A protein surface built from strands and flanking helices presents a binder with a mixture of aliphatic, aromatic and polar groups. The chemical problem is to cover the nonpolar ones closely without leaving buried hydroxyls and backbone amides short of hydrogen-bond partners. Here the surface belongs to the single-stranded DNA-binding protein from Trichomonascaceae, and the binder is a nanobody. All structures and binding effects described are computed predictions, and none has been measured.

The target sequence is: MLKTFARSFSSTSKRADLAKFTAIGRIGSDIEISTSKNNVQYVRYPLAVQTTKSETSWFNITVFDERAIDFMSQYLNRGSTVYVEADASMSNYTSTAGENRHSLQLVQSTISPIIYRNKREDVEGEANAEA

The starting nanobody is: QVQLQESGGGLVQAGGSLRLSCATSTHISSFIWAAWFRQAPGKEREFVAVLVISTGLTDYANSVKNRFTISRDNAKNTVYLQMNSLKPEDTAVYYCAAWSPRYSSSSNPYAPNWGQGTQVTVSS

Numbering runs sequentially along each chain rather than by an antibody scheme. Every swap is in the binder, and each variant is compared with the parent sequence, the best design up to that point. Initially, binder Trp33 and Val50 rest on target Ile114, and binder Phe47 on target Ile115. Binder Ile32 and Val52 meet target Tyr83 and Ile24 respectively, while CDR3 contributes Trp99 and Tyr110.

The first variant combines Asn108Asp and Pro109Val in CDR3, where the original residues graze target Phe71 and Arg67 respectively. It is predicted to bind worse. No reliable bound arrangement emerges, so the cost could lie in the added charge, the loss of proline's rigidity, or both.

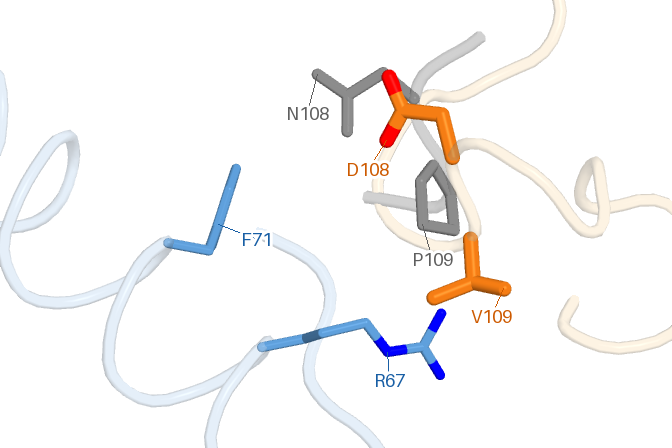
Asn108Asp and Pro109Val near target Arg67 and Phe71, with old side chains in gray, new ones in orange and target residues in blue. Throughout, dashed lines are the polar contacts of just the one model drawn; the discussion ignores those that don't recur across predictions.

Ala34Met, at a CDR1 position with no persistent target contact, is next paired with Asn108Gly, which removes the side chain near target Phe71. Predicted binding is stronger, and both swaps enter the parent sequence. Neither new residue holds a contact, but binder Phe37 now reaches target Ile114 and binder Val52 reaches target Tyr83, while binder Tyr110 loses its hydrogen bond to the backbone of target Ala68. The benefit seems indirect and cannot be assigned to either swap.

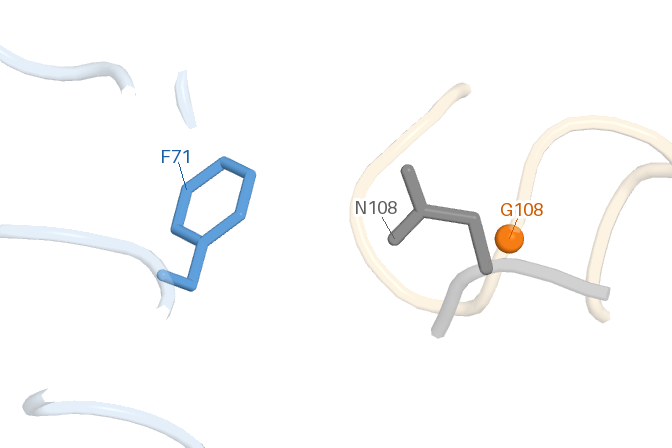
Asn108Gly beside target Phe71.

Trp33Leu and Tyr110Glu replace two aromatic residues. The tryptophan lies against target Tyr83, Ser112 and Ile114 and hydrogen-bonds to the serine, while the tyrosine covers target Phe71 and Pro113. This variant scores far below the parent sequence. The binder shifts, Leu33 loses target Ser112, and Glu110 only brushes target Ile111 and Ser112. Losing the hydrogen bond and offering a carboxylate to a nonpolar patch are both plausible costs.

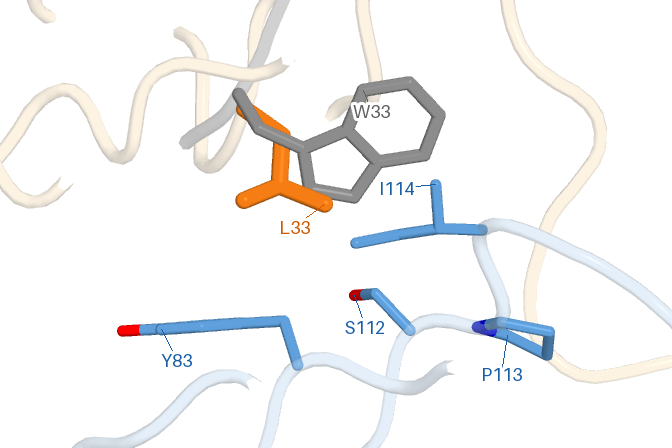
Trp33Leu with target Tyr83, Ser112, Pro113 and Ile114.

Tyr110Leu alone exchanges the ring on target Phe71 and Pro113 for a branched aliphatic group. Predicted binding is much weaker, and the complex cannot be modelled with confidence. In this background, hydrophobic character at binder position 110 is apparently not enough.

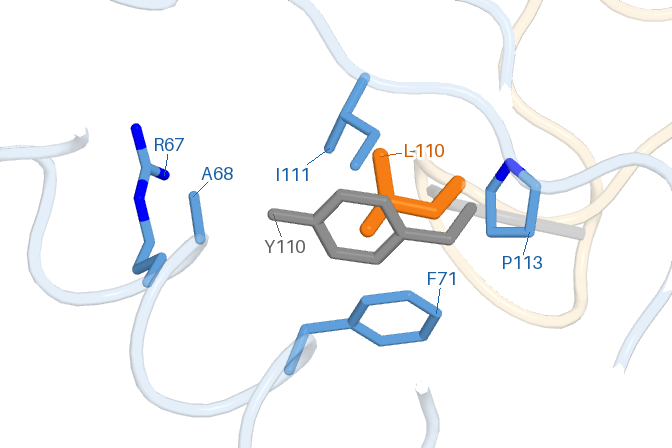
Tyr110Leu with target Arg67, Ala68, Phe71, Ile111 and Pro113.

Trp99Thr removes a large CDR3 ring that rests on target Thr110 and Ser112. The variant is predicted to bind better and becomes the parent sequence. Thr99 only skims target Ser112, but the binder repositions: its Trp33 gains a hydrogen bond to the backbone of target Pro113, and its Ile32 and Thr55 meet target Ser112 and Thr22 respectively. Binder Trp33 leaves target Tyr83, and binder Phe37 leaves target Ile114. The bulky indole may have prevented a better overall fit.

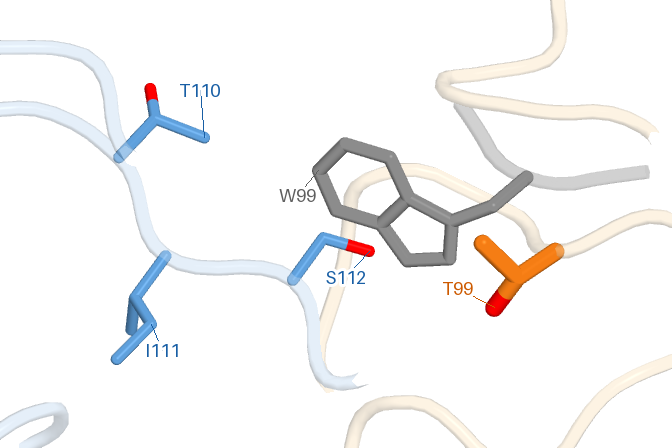
Trp99Thr beside target Thr110, Ile111 and Ser112.

Tyr110Leu now returns in the Thr99 background, where the tyrosine still covers target Phe71 and Pro113. This time it is predicted to be neutral, and it is not retained. Leu110 keeps target Phe71 and forms a hydrogen bond through its backbone to target Tyr116, while binder Tyr103 gains one to target Asp65. Only position 99 distinguishes the two backgrounds, so tolerance of leucine appears to depend on that residue, perhaps through the repositioning.

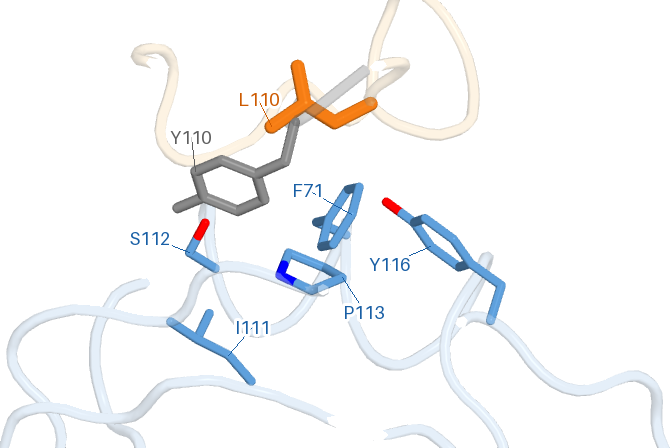
Tyr110Leu with target Phe71, Pro113 and Tyr116.

In CDR2, Val52Asp alters a residue seated on target Ile24 and Tyr83, and Ser54Ile one at the edge of target Tyr83 and Glu85. The pair is predicted to be strongly deleterious and yields no dependable structure. Stripping water from an aspartate at a hydrophobic contact is a likely penalty, although the isoleucine may contribute.

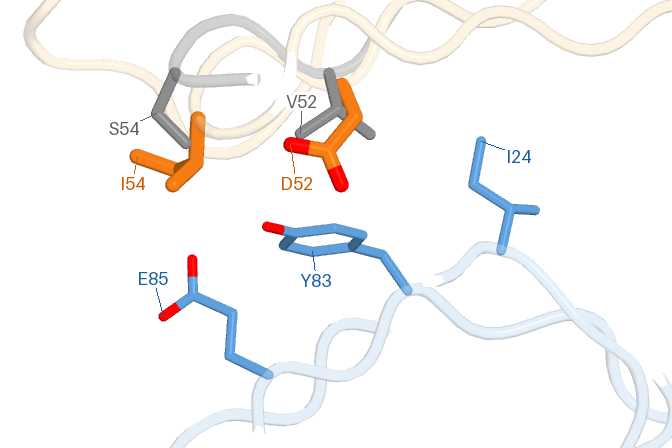
Val52Asp and Ser54Ile overlaid on the parent's pose, with target Ile24, Tyr83 and Glu85.

Thr55Ala and Tyr103Gly shorten side chains that, respectively, contact target Thr22 and lightly touch target Asp65 and Ala68. Predicted binding is about the same, so the parent sequence stands. Ala55 settles against target Tyr83 and Gly103 makes no lasting contact, suggesting that neither original side chain is essential.

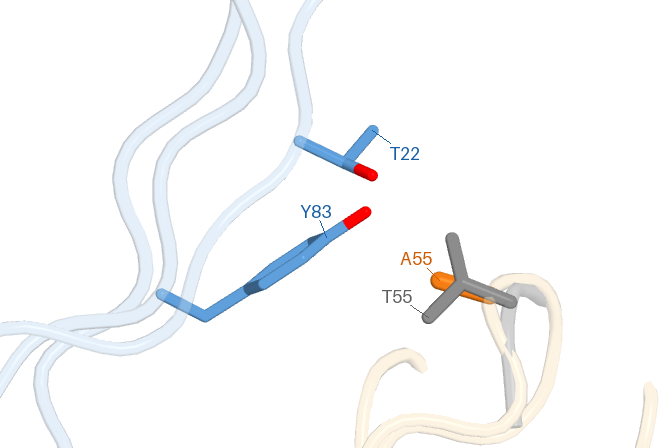
Thr55Ala with target Thr22 and Tyr83.

Ala111Thr enlarges a CDR3 residue that has no regular partner on the target. The variant scores level with the parent sequence and is set aside. Threonine finds no partner either, which probably explains the indifference.

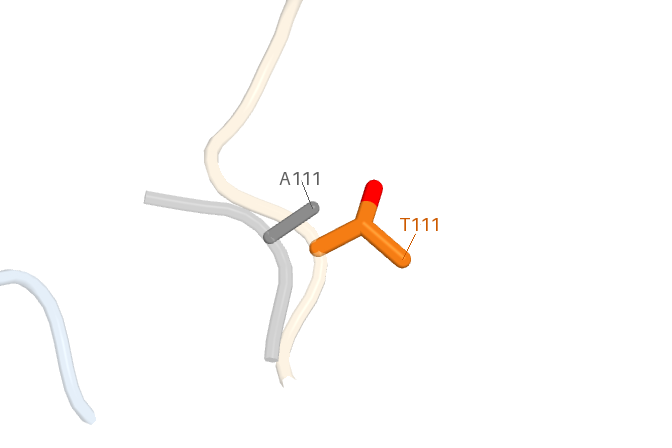
Ala111Thr, with no target residue close enough to draw.

Leu57Val shortens a CDR2 side chain spanning target Thr22, Ala23, Ile24 and Tyr83, while Gly108Glu adds a charge where glycine skims target Phe71 and Tyr75. The variant is predicted to bind far more weakly. Val57 retains only target Ile24, and Glu108 has no stable contact. Binder Thr55 and Asp59 also lose target Thr22 and Ile24 respectively. Leucine's reach may support this whole stretch of CDR2, but the glutamate could share the responsibility.

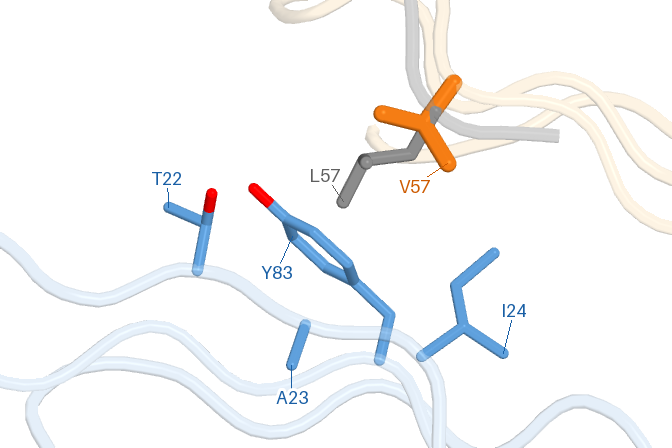
Leu57Val with target Thr22, Ala23, Ile24 and Tyr83.

Trp33Lys is combined with Gly108Leu. The tryptophan rests on target Ile114 and hydrogen-bonds to target Ser112 and the Pro113 backbone; the glycine lies near target Phe71 and Tyr75. Predicted binding is far weaker, with no trustworthy placement of the binder. A flexible, charged lysine is unlikely to reproduce the indole's flat surface and oriented donor, and leucine may crowd the loop.

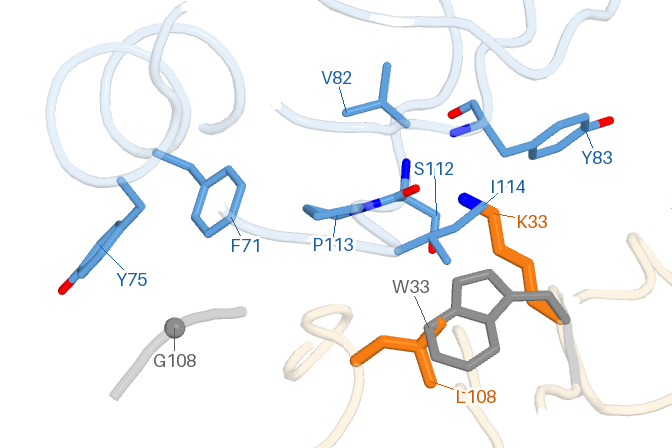
Trp33Lys and Gly108Leu overlaid on the parent's pose, with target Phe71, Tyr75, Ser112, Pro113 and Ile114.

Thr99Met, at a residue just reaching target Ser112, accompanies Tyr110Leu, which again replaces the ring on target Phe71 and Pro113. The variant scores above the parent sequence, and both swaps are carried forward. Met99 lightly touches target Ser112 and Pro113. Leu110 covers both Phe71 and Pro113 of the target, and its backbone hydrogen-bonds to target Tyr116. Since leucine is neutral alongside Thr99, methionine seems to make the difference in this pairing, perhaps by filling space without tryptophan's rigid bulk.

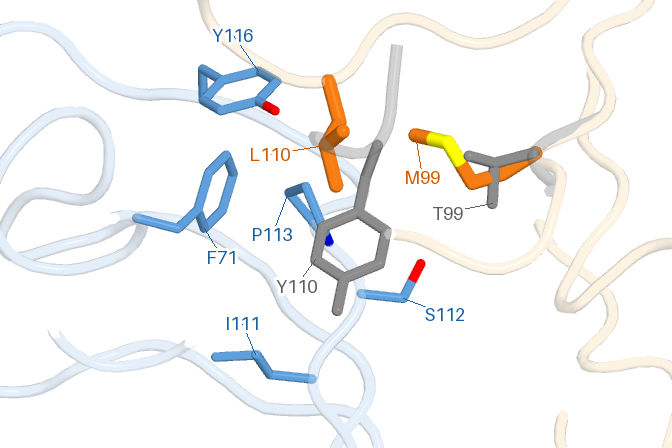
Thr99Met and Tyr110Leu with target Phe71, Ser112, Pro113 and Tyr116.

Ser54Arg changes the serine bordering target Tyr83 and Glu85, and Ser100Gly one without a settled contact. Together they are predicted to be neutral and are not kept. Arg54 forms a salt bridge with target Glu85, while Gly100 remains unengaged. The ion pair may only repay the cost of desolvating and ordering the arginine.

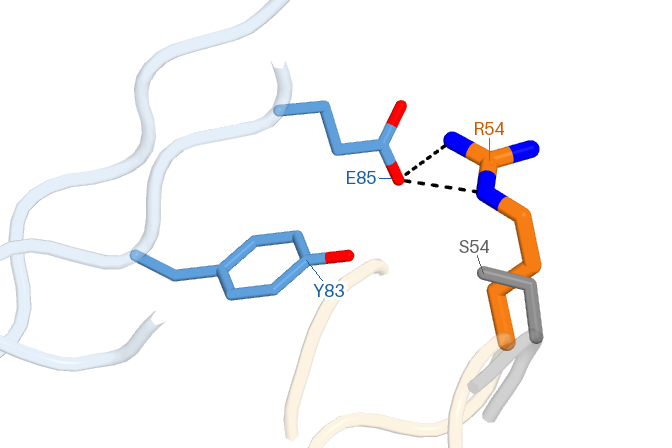
Ser54Arg with target Tyr83 and Glu85.

Leu57His puts a polar ring where leucine covers target Thr22, Ala23, Ile24 and Tyr83, and Ser107Met replaces a residue grazing target Tyr75. This variant is predicted to bind worse. His57 hydrogen-bonds to target Thr22 and keeps Ala23 and Ile24 but loses Tyr83, and Met107 holds no contact. The new bond may not compensate for lost nonpolar packing, although the two swaps are not separated.

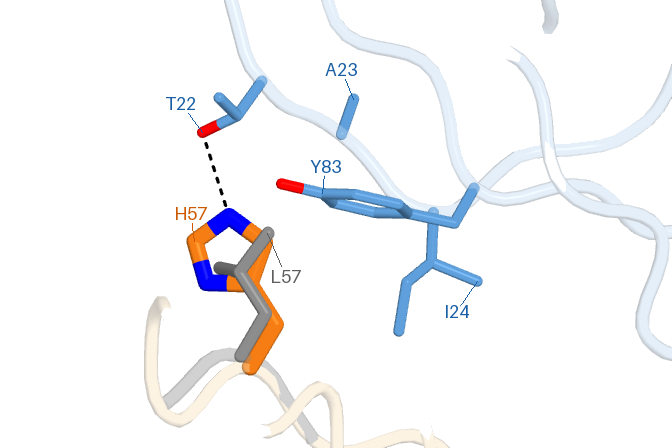
Leu57His with target Thr22, Ala23, Ile24 and Tyr83.

Ala111Thr is repeated with Met99 and Leu110 in place, the alanine still lacking a target partner. Predicted binding is again essentially unchanged, and alanine stays. As before, threonine appears to add nothing to the interface.

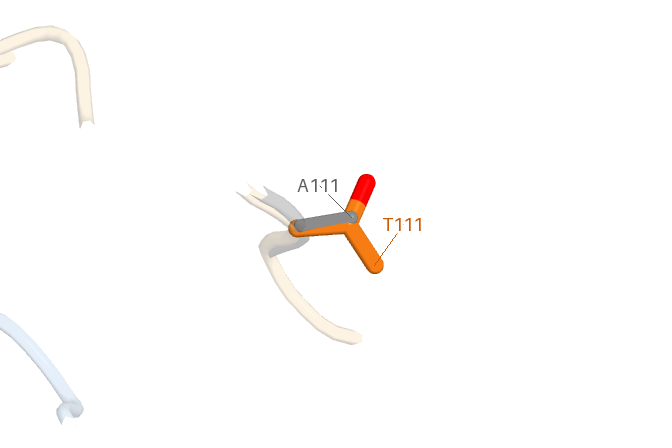
Ala111Thr, without any target residue within drawing range.

Ser54Arg, beside target Tyr83 and Glu85, is then paired with Pro101Gly at a CDR3 position that makes no consistent contact. The variant scores about level with the parent sequence, which is retained. The salt bridge to target Glu85 reappears and Gly101 stays uninvolved, so this proline's rigidity seems dispensable here.

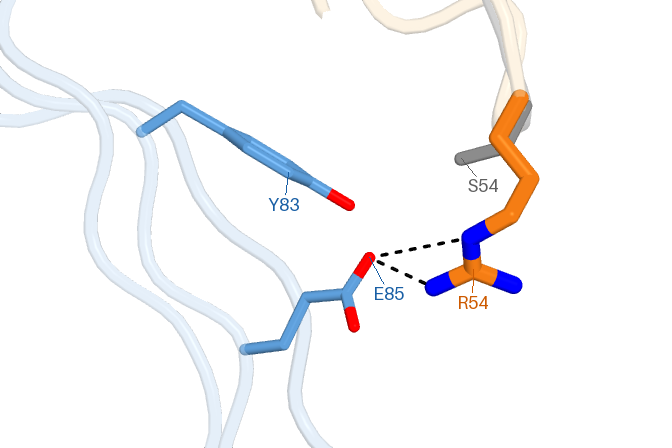
Ser54Arg beside target Tyr83 and Glu85.

Val52Ile extends the side chain on target Ile24 and Tyr83, while Tyr103Ile replaces a ring now lying against target Arg67. The combination is predicted to be neutral and is not adopted. Ile52 keeps the same partners and Ile103 adds target Ala68 and Ile111, but binder Leu57 loses target Ala23 and Ile24. These gains and losses may cancel.

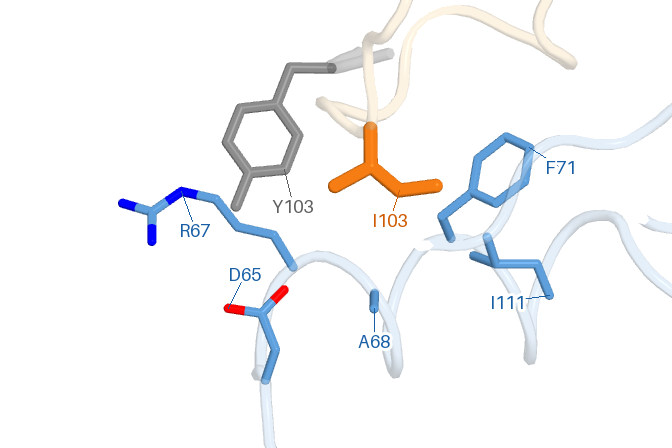
Tyr103Ile with target Asp65, Arg67, Ala68, Phe71 and Ile111.

Ser54Arg is also combined with Arg102Asn; the serine borders target Tyr83 and Glu85, and binder Arg102 has no sustained contact. Predicted binding is about the same, and neither swap is kept. Arg54 once more pairs with target Glu85 while Asn102 finds no partner, reinforcing the inference that this salt bridge brings little net benefit.

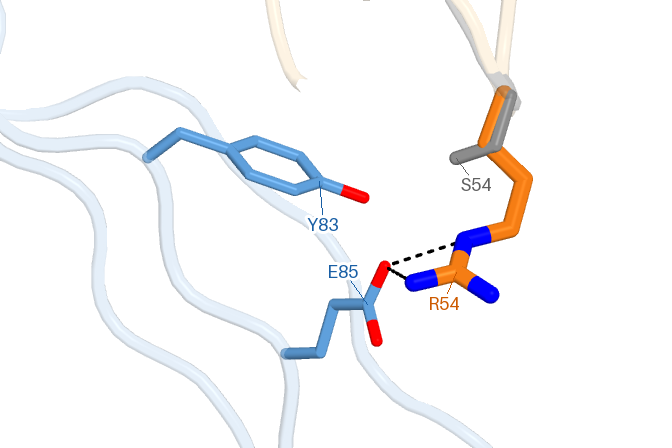
Ser54Arg near target Tyr83 and Glu85.

The best design overall carries Ala34Met, Trp99Met, Asn108Gly and Tyr110Leu. It is predicted to bind far better than the starting nanobody, with a confidently modelled interface.

Its sequence is: QVQLQESGGGLVQAGGSLRLSCATSTHISSFIWMAWFRQAPGKEREFVAVLVISTGLTDYANSVKNRFTISRDNAKNTVYLQMNSLKPEDTAVYYCAAMSPRYSSSSGPLAPNWGQGTQVTVSS

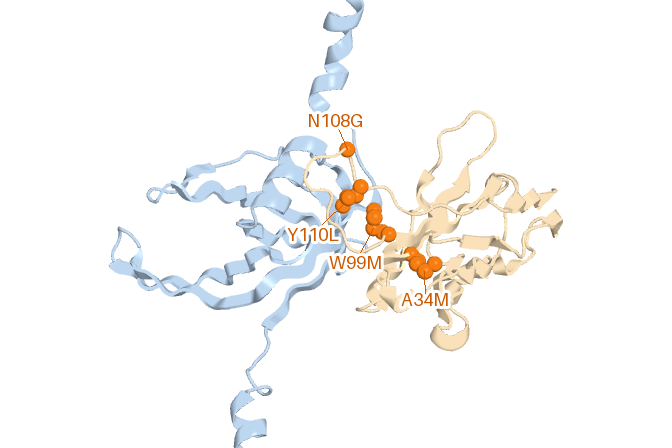
The whole final complex, with the target in pale blue, the binder in pale orange and side chains that differ from the start as orange spheres.

The predictions favor a binder that covers the target's strands with nonpolar side chains and adds well-placed hydrogen bonds. Binder Trp33 does both, engaging target Ser112, Pro113 and Ile114, with binder Ile32, Phe47 and Val50 extending the cover. Around target Ile24 and Tyr83, the favored binder residues are valine or isoleucine at 52 and leucine at 57. In CDR3, the preferred combination is glycine at 108, flexible methionine rather than tryptophan at 99, and leucine at 110, which meets target Phe71, Pro113 and Tyr116.

The predictions disfavor Leu110 while Trp99 remains. On the less direct evidence of paired swaps, they also disfavor charge at binder positions 33, 52, 108 and 110, and a shorter or more polar residue at 57. A salt bridge to target Glu85 and swaps at binder positions 100 to 103 or 111 offer little predicted gain, so preserving the hydrophobic fit takes priority over adding peripheral contacts.